Interviewer: Which surface does the binder cover on our target, a DUF4375 domain-containing protein?

Target: MSTHVDEIWNRALDLDSPAAATHPGDAALLTVLTFHGLVMDGGLLNAVELHMNDDVYPVDAVVDAYRFFGLEDAGGAIDNAVLELRERASDEDGEDDEDAAEERIDATYTLDDTDVEDALRVVLTNDPDAFAPLG

Starting minibinder: MKKKKSSAKELRRIAKRRKWLEKLLEEASRVAGDDADALRALFDEVDAKADRLDPDDLLRFYRFLIVAVNKLIMKKRRRENQFPPAR

Co-folded model of the target and the binder:
Amino acid sequence: MSTHVDEIWNRALDLDSPAAATHPGDAALLTVLTFHGLVMDGGLLNAVELHMNDDVYPVDAVVDAYRFFGLEDAGGAIDNAVLELRERASDEDGEDDEDAAEERIDATYTLDDTDVEDALRVVLTNDPDAFAPLG
Amino acid sequence: MKKKKSSAKELRRIAKRRKWLEKLLEEASRVAGDDADALRALFDEVDAKADRLDPDDLLRFYRFLIVAVNKLIMKKRRRENQFPPAR
Repeated sequence: MSTHVDEIWNRALDLDSPAAATHPGDAALLTVLTFHGLVMDGGLLNAVELHMNDDVYPVDAVVDAYRFFGLEDAGGAIDNAVLELRERASDEDGEDDEDAAEERIDATYTLDDTDVEDALRVVLTNDPDAFAPLG
Repeated sequence: MKKKKSSAKELRRIAKRRKWLEKLLEEASRVAGDDADALRALFDEVDAKADRLDPDDLLRFYRFLIVAVNKLIMKKRRRENQFPPAR
């Protein structure tokens, strides 16, 4: 087995930002891992809200990173959460509909860490040059 | 009597991010120990003067720190999650 999933995973997390990566796979990996962790802790809608109007991690770059790893359904869920936030820029008084929409949107993101790891393993196998050499 | 109604939505967003960030910092201390100390100290310093900061700057700061703490947690959890040794 020549794939080094753990080493590349941890190396990506040491980057300051996707712009610091020299290879597109490392940039995409940092982006996916960062966003996935936010979703696991705070839910999809809250994670997307953090990236709305963000110059450093624009949400369309997040979607592109998911699609780089073939995680198309998650990319679509992120797009739909963006639409929800854009459309709901209105009354902020603790609406029950807002909580129900959050729960509904959050349920559309179904990935766990194993899914992300498997996606990385596939890309490492099929396009290892997308990642910087391990040494 | 409120001086500005336009900031109510910002105050709610700030509170939500602060609450989320505090939960992340607790988790980071649990899984990363001393490695989380600098991030906790930075949060405590800014949080102590949050009332005096521009709300947009505070939102950006909490967002930045949420992302930074999450990256630390992800890195530490990976080392616990699995080691696929070539044995």

Designer: Its first and third helices cover a largely helical, acidic face with exposed leucines. Every structure and binding effect here comes from computation rather than experiment. Each mutant is compared with the baseline, the best design so far, and replaces it only by improving on it.

Interviewer: Binder Arg12, in the first helix, has no steady partner. Could Arg12Lys boost binding?

Designer: No, predicted binding stays level, although the lysine forms a salt bridge with target Glu98.

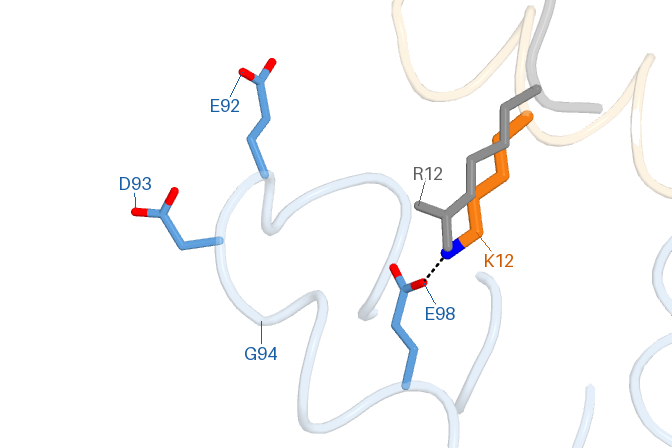
Arg12Lys near target Glu92 and Glu98, with the old side chain gray, the new one orange and target residues blue. In every panel, a dashed line is a polar contact in that particular model; the text goes by what most predictions agree on, which may be fewer bonds.

Interviewer: In the third helix, Arg78 bridges to target Asp6 and Glu117 and rests on Trp9. Describe the effect of Arg78Lys.

Designer: Predicted affinity holds steady. Lysine keeps all those partners, so either positive side chain seems to serve.

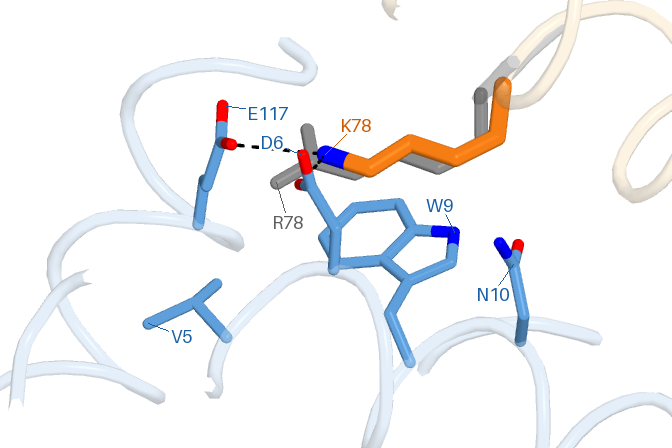
Arg78Lys with target Asp6, Trp9 and Glu117.

Interviewer: Binder Lys23 lacks a steady contact. Does Lys23Arg make the binder less sticky?

Designer: No, it is predicted to be stickier, and becomes the baseline. Arginine pairs with target Asp41, probably helped by its longer reach. Binder Asn70 also moves its hydrogen bond from the backbone of target Thr34 to that of Gly37.

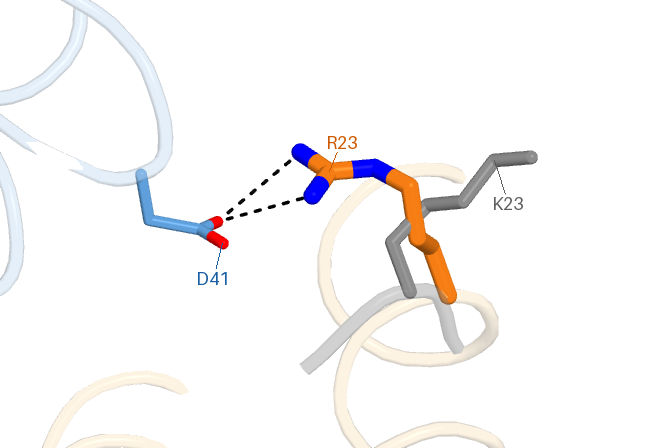
Arg23 replacing lysine (Lys23Arg) beside target Asp41.

Interviewer: Back to Arg78 and its two acidic partners. Would Arg78Met bind better or worse?

Designer: Worse, by prediction. Methionine packs against target Asp6 and Trp9 but forms no salt bridges. Since lysine is tolerated, charge appears to be what counts.

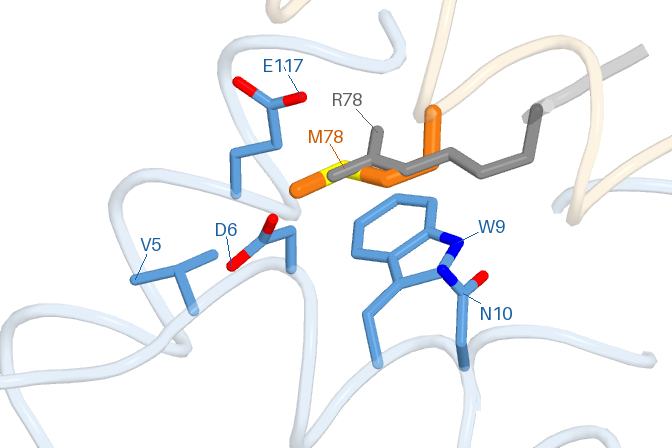
Arg78Met with target Asp6, Trp9 and Glu117.

Interviewer: Binder Lys9 hydrogen-bonds to target Arg88's backbone and Lys16 to Asn46, while Arg17 holds Glu49 and Leu50. True or false: Lys9Val, Lys16His and Arg17Phe together boost affinity.

Designer: False; predicted affinity goes down. Histidine keeps its bond, but valine loses contact and phenylalanine merely packs on Glu49 and Leu50. Shedding positive charge against an acidic face may be the cost.

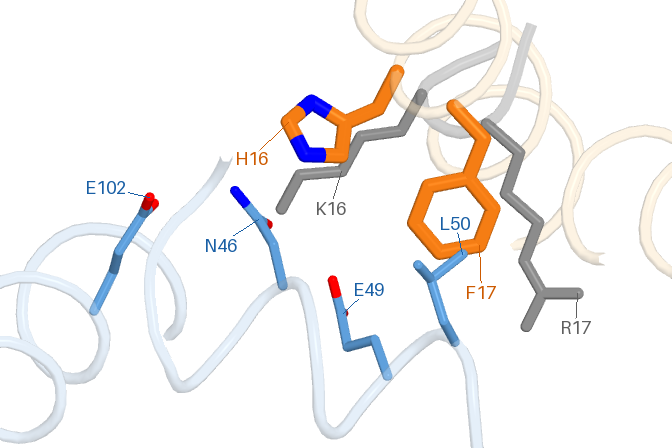
Arg17Phe and Lys16His with target Asn46, Glu49 and Leu50.

Interviewer: Binder Leu24 touches target Asp41; Asn70 touches Gly37 and Leu38; Met74 touches Leu13, Leu33 and Gly37. What do Leu24Glu, Asn70Trp and Met74Leu do?

Designer: They reduce predicted affinity. Tryptophan adds contact with Asp41, leucine retains only Leu13, and glutamate puts a negative charge beside Asp41. Repulsion is plausible, though no substitution is isolated.

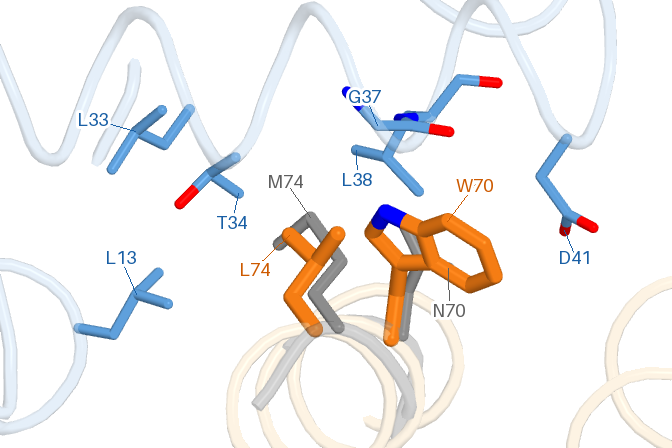
Asn70Trp and Met74Leu with target Leu13, Leu33, Gly37, Leu38 and Asp41.

Interviewer: Binder Arg13 and Arg17 pair with target Glu49, and Lys71 contacts Leu13 and Leu15's backbone. Could Arg13Lys, Arg17Lys and Lys71Glu strengthen binding?

Designer: No, they likely weaken it. Lys17 keeps its salt bridge, but Lys13 disengages and Glu71 only grazes target Tyr57. Binder Lys16 also releases Asn46, so several losses may contribute.

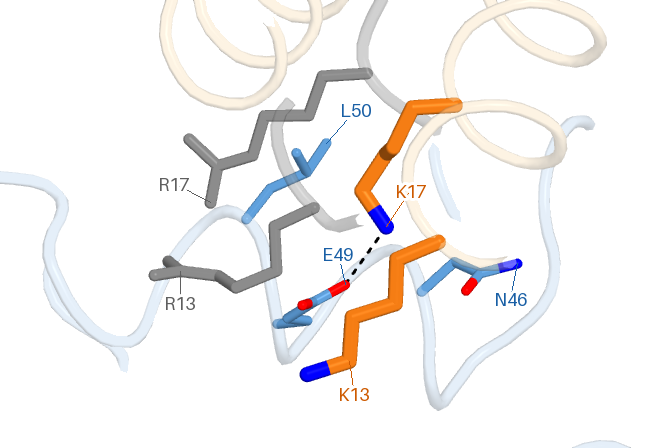
Arg17Lys and Arg13Lys with target Asn46, Glu49 and Leu50.

Interviewer: Arg17 also hydrogen-bonds to target Glu49's backbone. How does Arg17Lys alone change affinity?

Designer: Predicted affinity falls. The salt bridge and Leu50 packing survive, but the backbone bond goes, which may matter in this baseline.

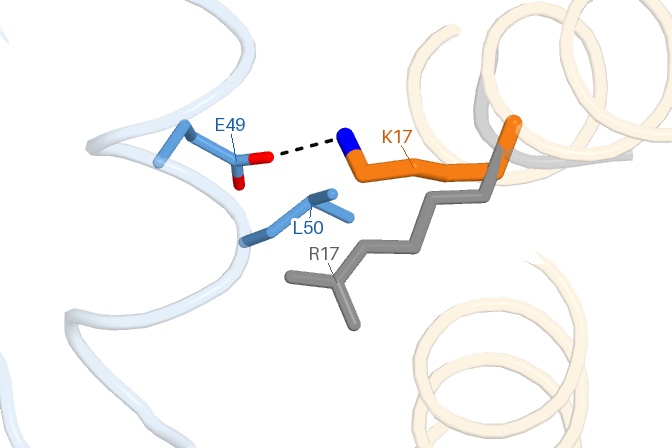
Arg17Lys with target Glu49 and Leu50.

Interviewer: Binder Arg13, Arg23 and Arg63 bridge to target Glu49, Asp41 and Asp54 respectively. Is the binder less sticky with Arg13Met, Arg23Gln and Arg63Trp?

Designer: Yes, far less in the prediction. All those bridges vanish. Tryptophan spreads across target Leu50, Asp54, Val56 and Tyr57, but packing apparently cannot compensate.

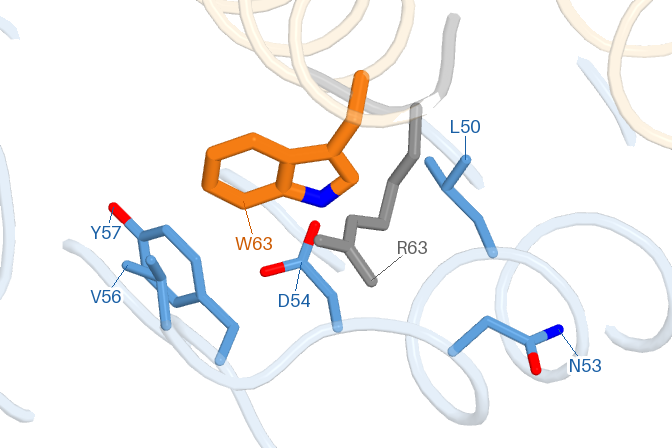
Arg63Trp with target Leu50, Asp54, Val56 and Tyr57.

Interviewer: Binder Trp20 covers target Leu38, Gly42, Asn46 and Leu50 and hydrogen-bonds to Asp41. Would Trp20Phe, with Arg17Lys beside Glu49, bind better or worse?

Designer: Far worse, as modelled. The smaller ring loses Asn46, Leu50 and the hydrogen bond, and binder Arg23 releases Asp41. Arg17Lys alone costs less, suggesting that tryptophan's size and ring NH matter.

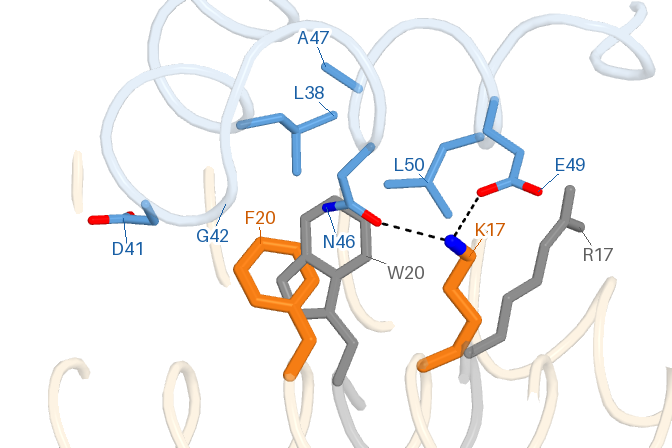
Trp20Phe and Arg17Lys with target Leu38, Asp41, Gly42, Asn46, Glu49 and Leu50.

Interviewer: Binder Leu24 leans on target Asp41. True or false: Leu24Val raises affinity.

Designer: False; computed affinity drops. Valine still touches Asp41, so the contacts don't explain it.

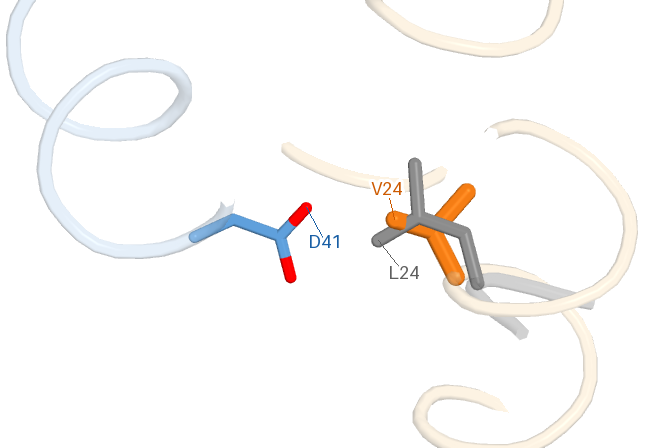
Leu24Val beside target Asp41.

Interviewer: Binder Asn70 bonds to target Gly37's backbone and touches Leu38; Lys71 contacts Leu13 and Leu15. What do Asn70Met and Lys71Gln do?

Designer: They raise predicted affinity, and both join the baseline. Methionine lies on Gly37 and Leu38, while glutamine hydrogen-bonds to target Thr34 and Tyr57. Either the greasier packing or the new bonds could be responsible.

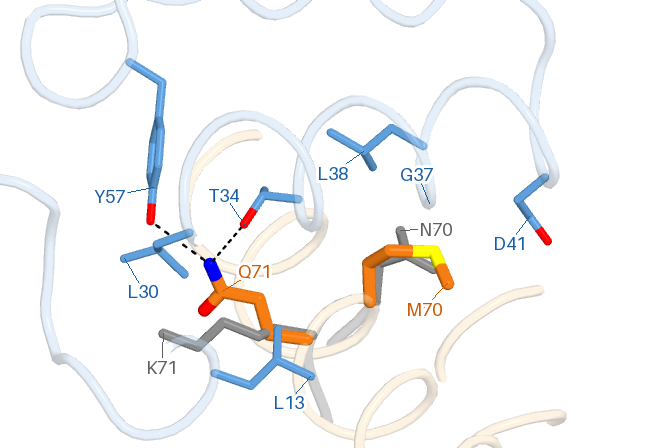
Lys71Gln and Asn70Met with target Thr34, Gly37, Leu38 and Tyr57.

Interviewer: Binder Arg17 holds target Glu49 and Leu50, Glu27 has no steady partner, and Val67 skims Thr34, Leu38 and Tyr57. Could Arg17Gln, Glu27Arg and Val67Ile boost binding?

Designer: No, predicted binding is much weaker. The binder's placement becomes too uncertain to read contacts or assign a cause.

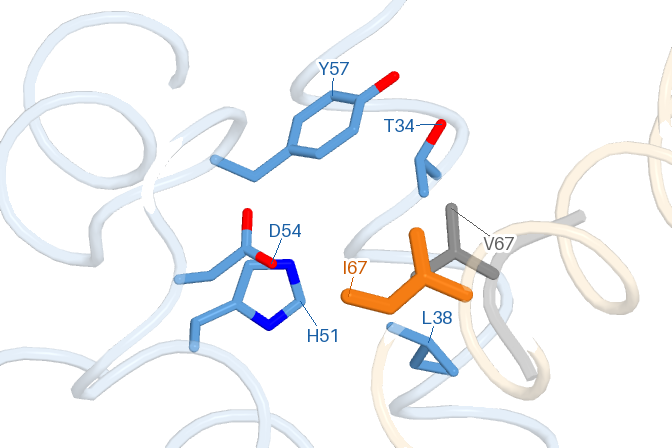
Val67Ile with target Thr34, Leu38 and Tyr57.

Interviewer: Binder Leu24 now just brushes target Asp41, Met70 covers Gly37 and Leu38, and Arg17 pairs with Glu49. Describe the effect of Arg17Glu, Leu24Met and Met70Gln.

Designer: Predicted affinity falls. Gln70 packs similarly and Met24 makes little contact. Glu17 keeps only Leu50, and binder Arg63 loses target Asp54. An acid near Glu49 and a polar group on Leu38 may both hurt.

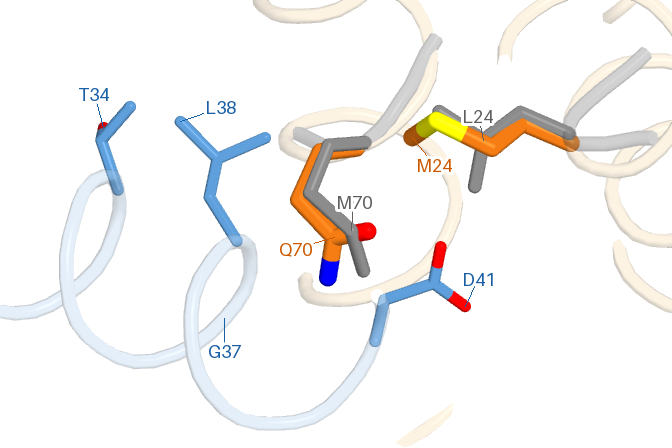
Met70Gln and Leu24Met with target Gly37, Leu38 and Asp41.

Interviewer: The binder's own Asp54, in a loop, has no steady contact; Met74 touches target Leu13 and Leu33; Arg17 holds Glu49 and Leu50. Do Arg17Gln, Asp54Phe and Met74Leu make it less sticky?

Designer: No, about equally sticky by prediction. Gln17 only grazes its partners, Phe54 finds none, and Leu74 keeps Leu13. New packing of binder Val67 on target Tyr57, and Met70 on Asp41, may offset the losses.

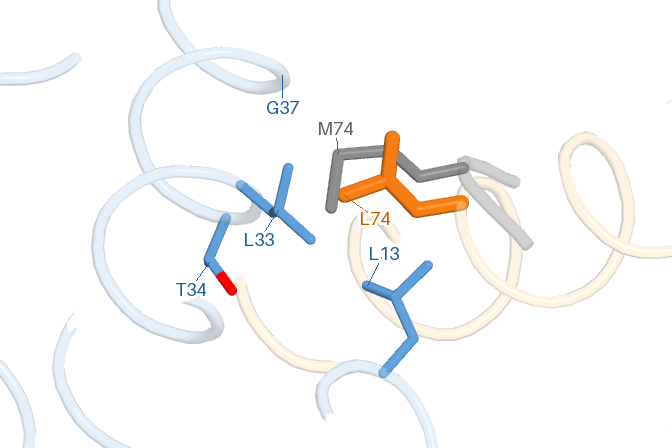
Met74Leu with target Leu13, Leu33 and Gly37.

Interviewer: From that same baseline, with Arg12 unpartnered, would Arg12Lys, Arg17Gln and Met74Leu bind better or worse?

Designer: Better, as predicted, so all are kept. Lys12 pairs with target Glu98, Gln17 packs on Leu50, and Leu74 on Leu13 and Gly37. Binder Lys16 now bridges to Glu49, perhaps standing in for Arg17. Arg12Lys alone is neutral in the starting design, so the gain may depend on the combination.

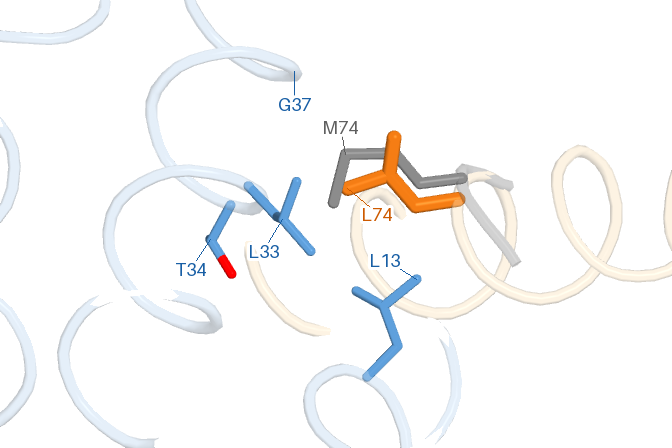
Met74Leu against target Leu13, Leu33 and Gly37.

Interviewer: Which design is best overall?

Designer: That last mutant, with a confidently modelled interface and far better predicted binding than the start. It carries Arg12Lys, Arg17Gln, Lys23Arg, Asn70Met, Lys71Gln and Met74Leu.

Final binder: MKKKKSSAKELKRIAKQRKWLERLLEEASRVAGDDADALRALFDEVDAKADRLDPDDLLRFYRFLIVAVMQLILKKRRRENQFPPAR

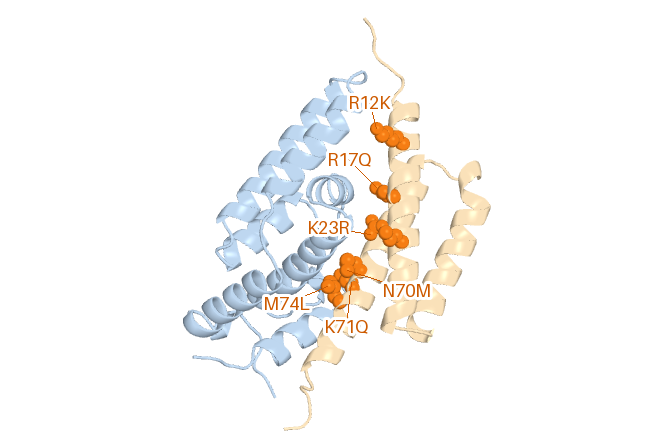
The final complex, with the target pale blue, the binder pale orange and changed side chains as orange spheres.

Interviewer: What does this target want from a binder?

Designer: The predictions favor a hydrophobic center ringed by positive charge. At the center, binder Trp20, Ile66, Met70 and Leu74 cover target Leu13, Gly37, Leu38 and Leu50, with Gln71 hydrogen-bonding to Thr34 and Tyr57. Around it, they favor arginine at binder position 23 for target Asp41, and arginine or lysine at 78 for Asp6 and Glu117. The best design also has Lys12 on target Glu98, Arg13 and Lys16 on Glu49, and Arg63 on Asp54.

They disfavor shrinking Trp20, valine at 24 and removing the charge at 78. Less certainly, since those substitutions come in groups, they disfavor acids beside the target's acids and giving up several salt bridges at once.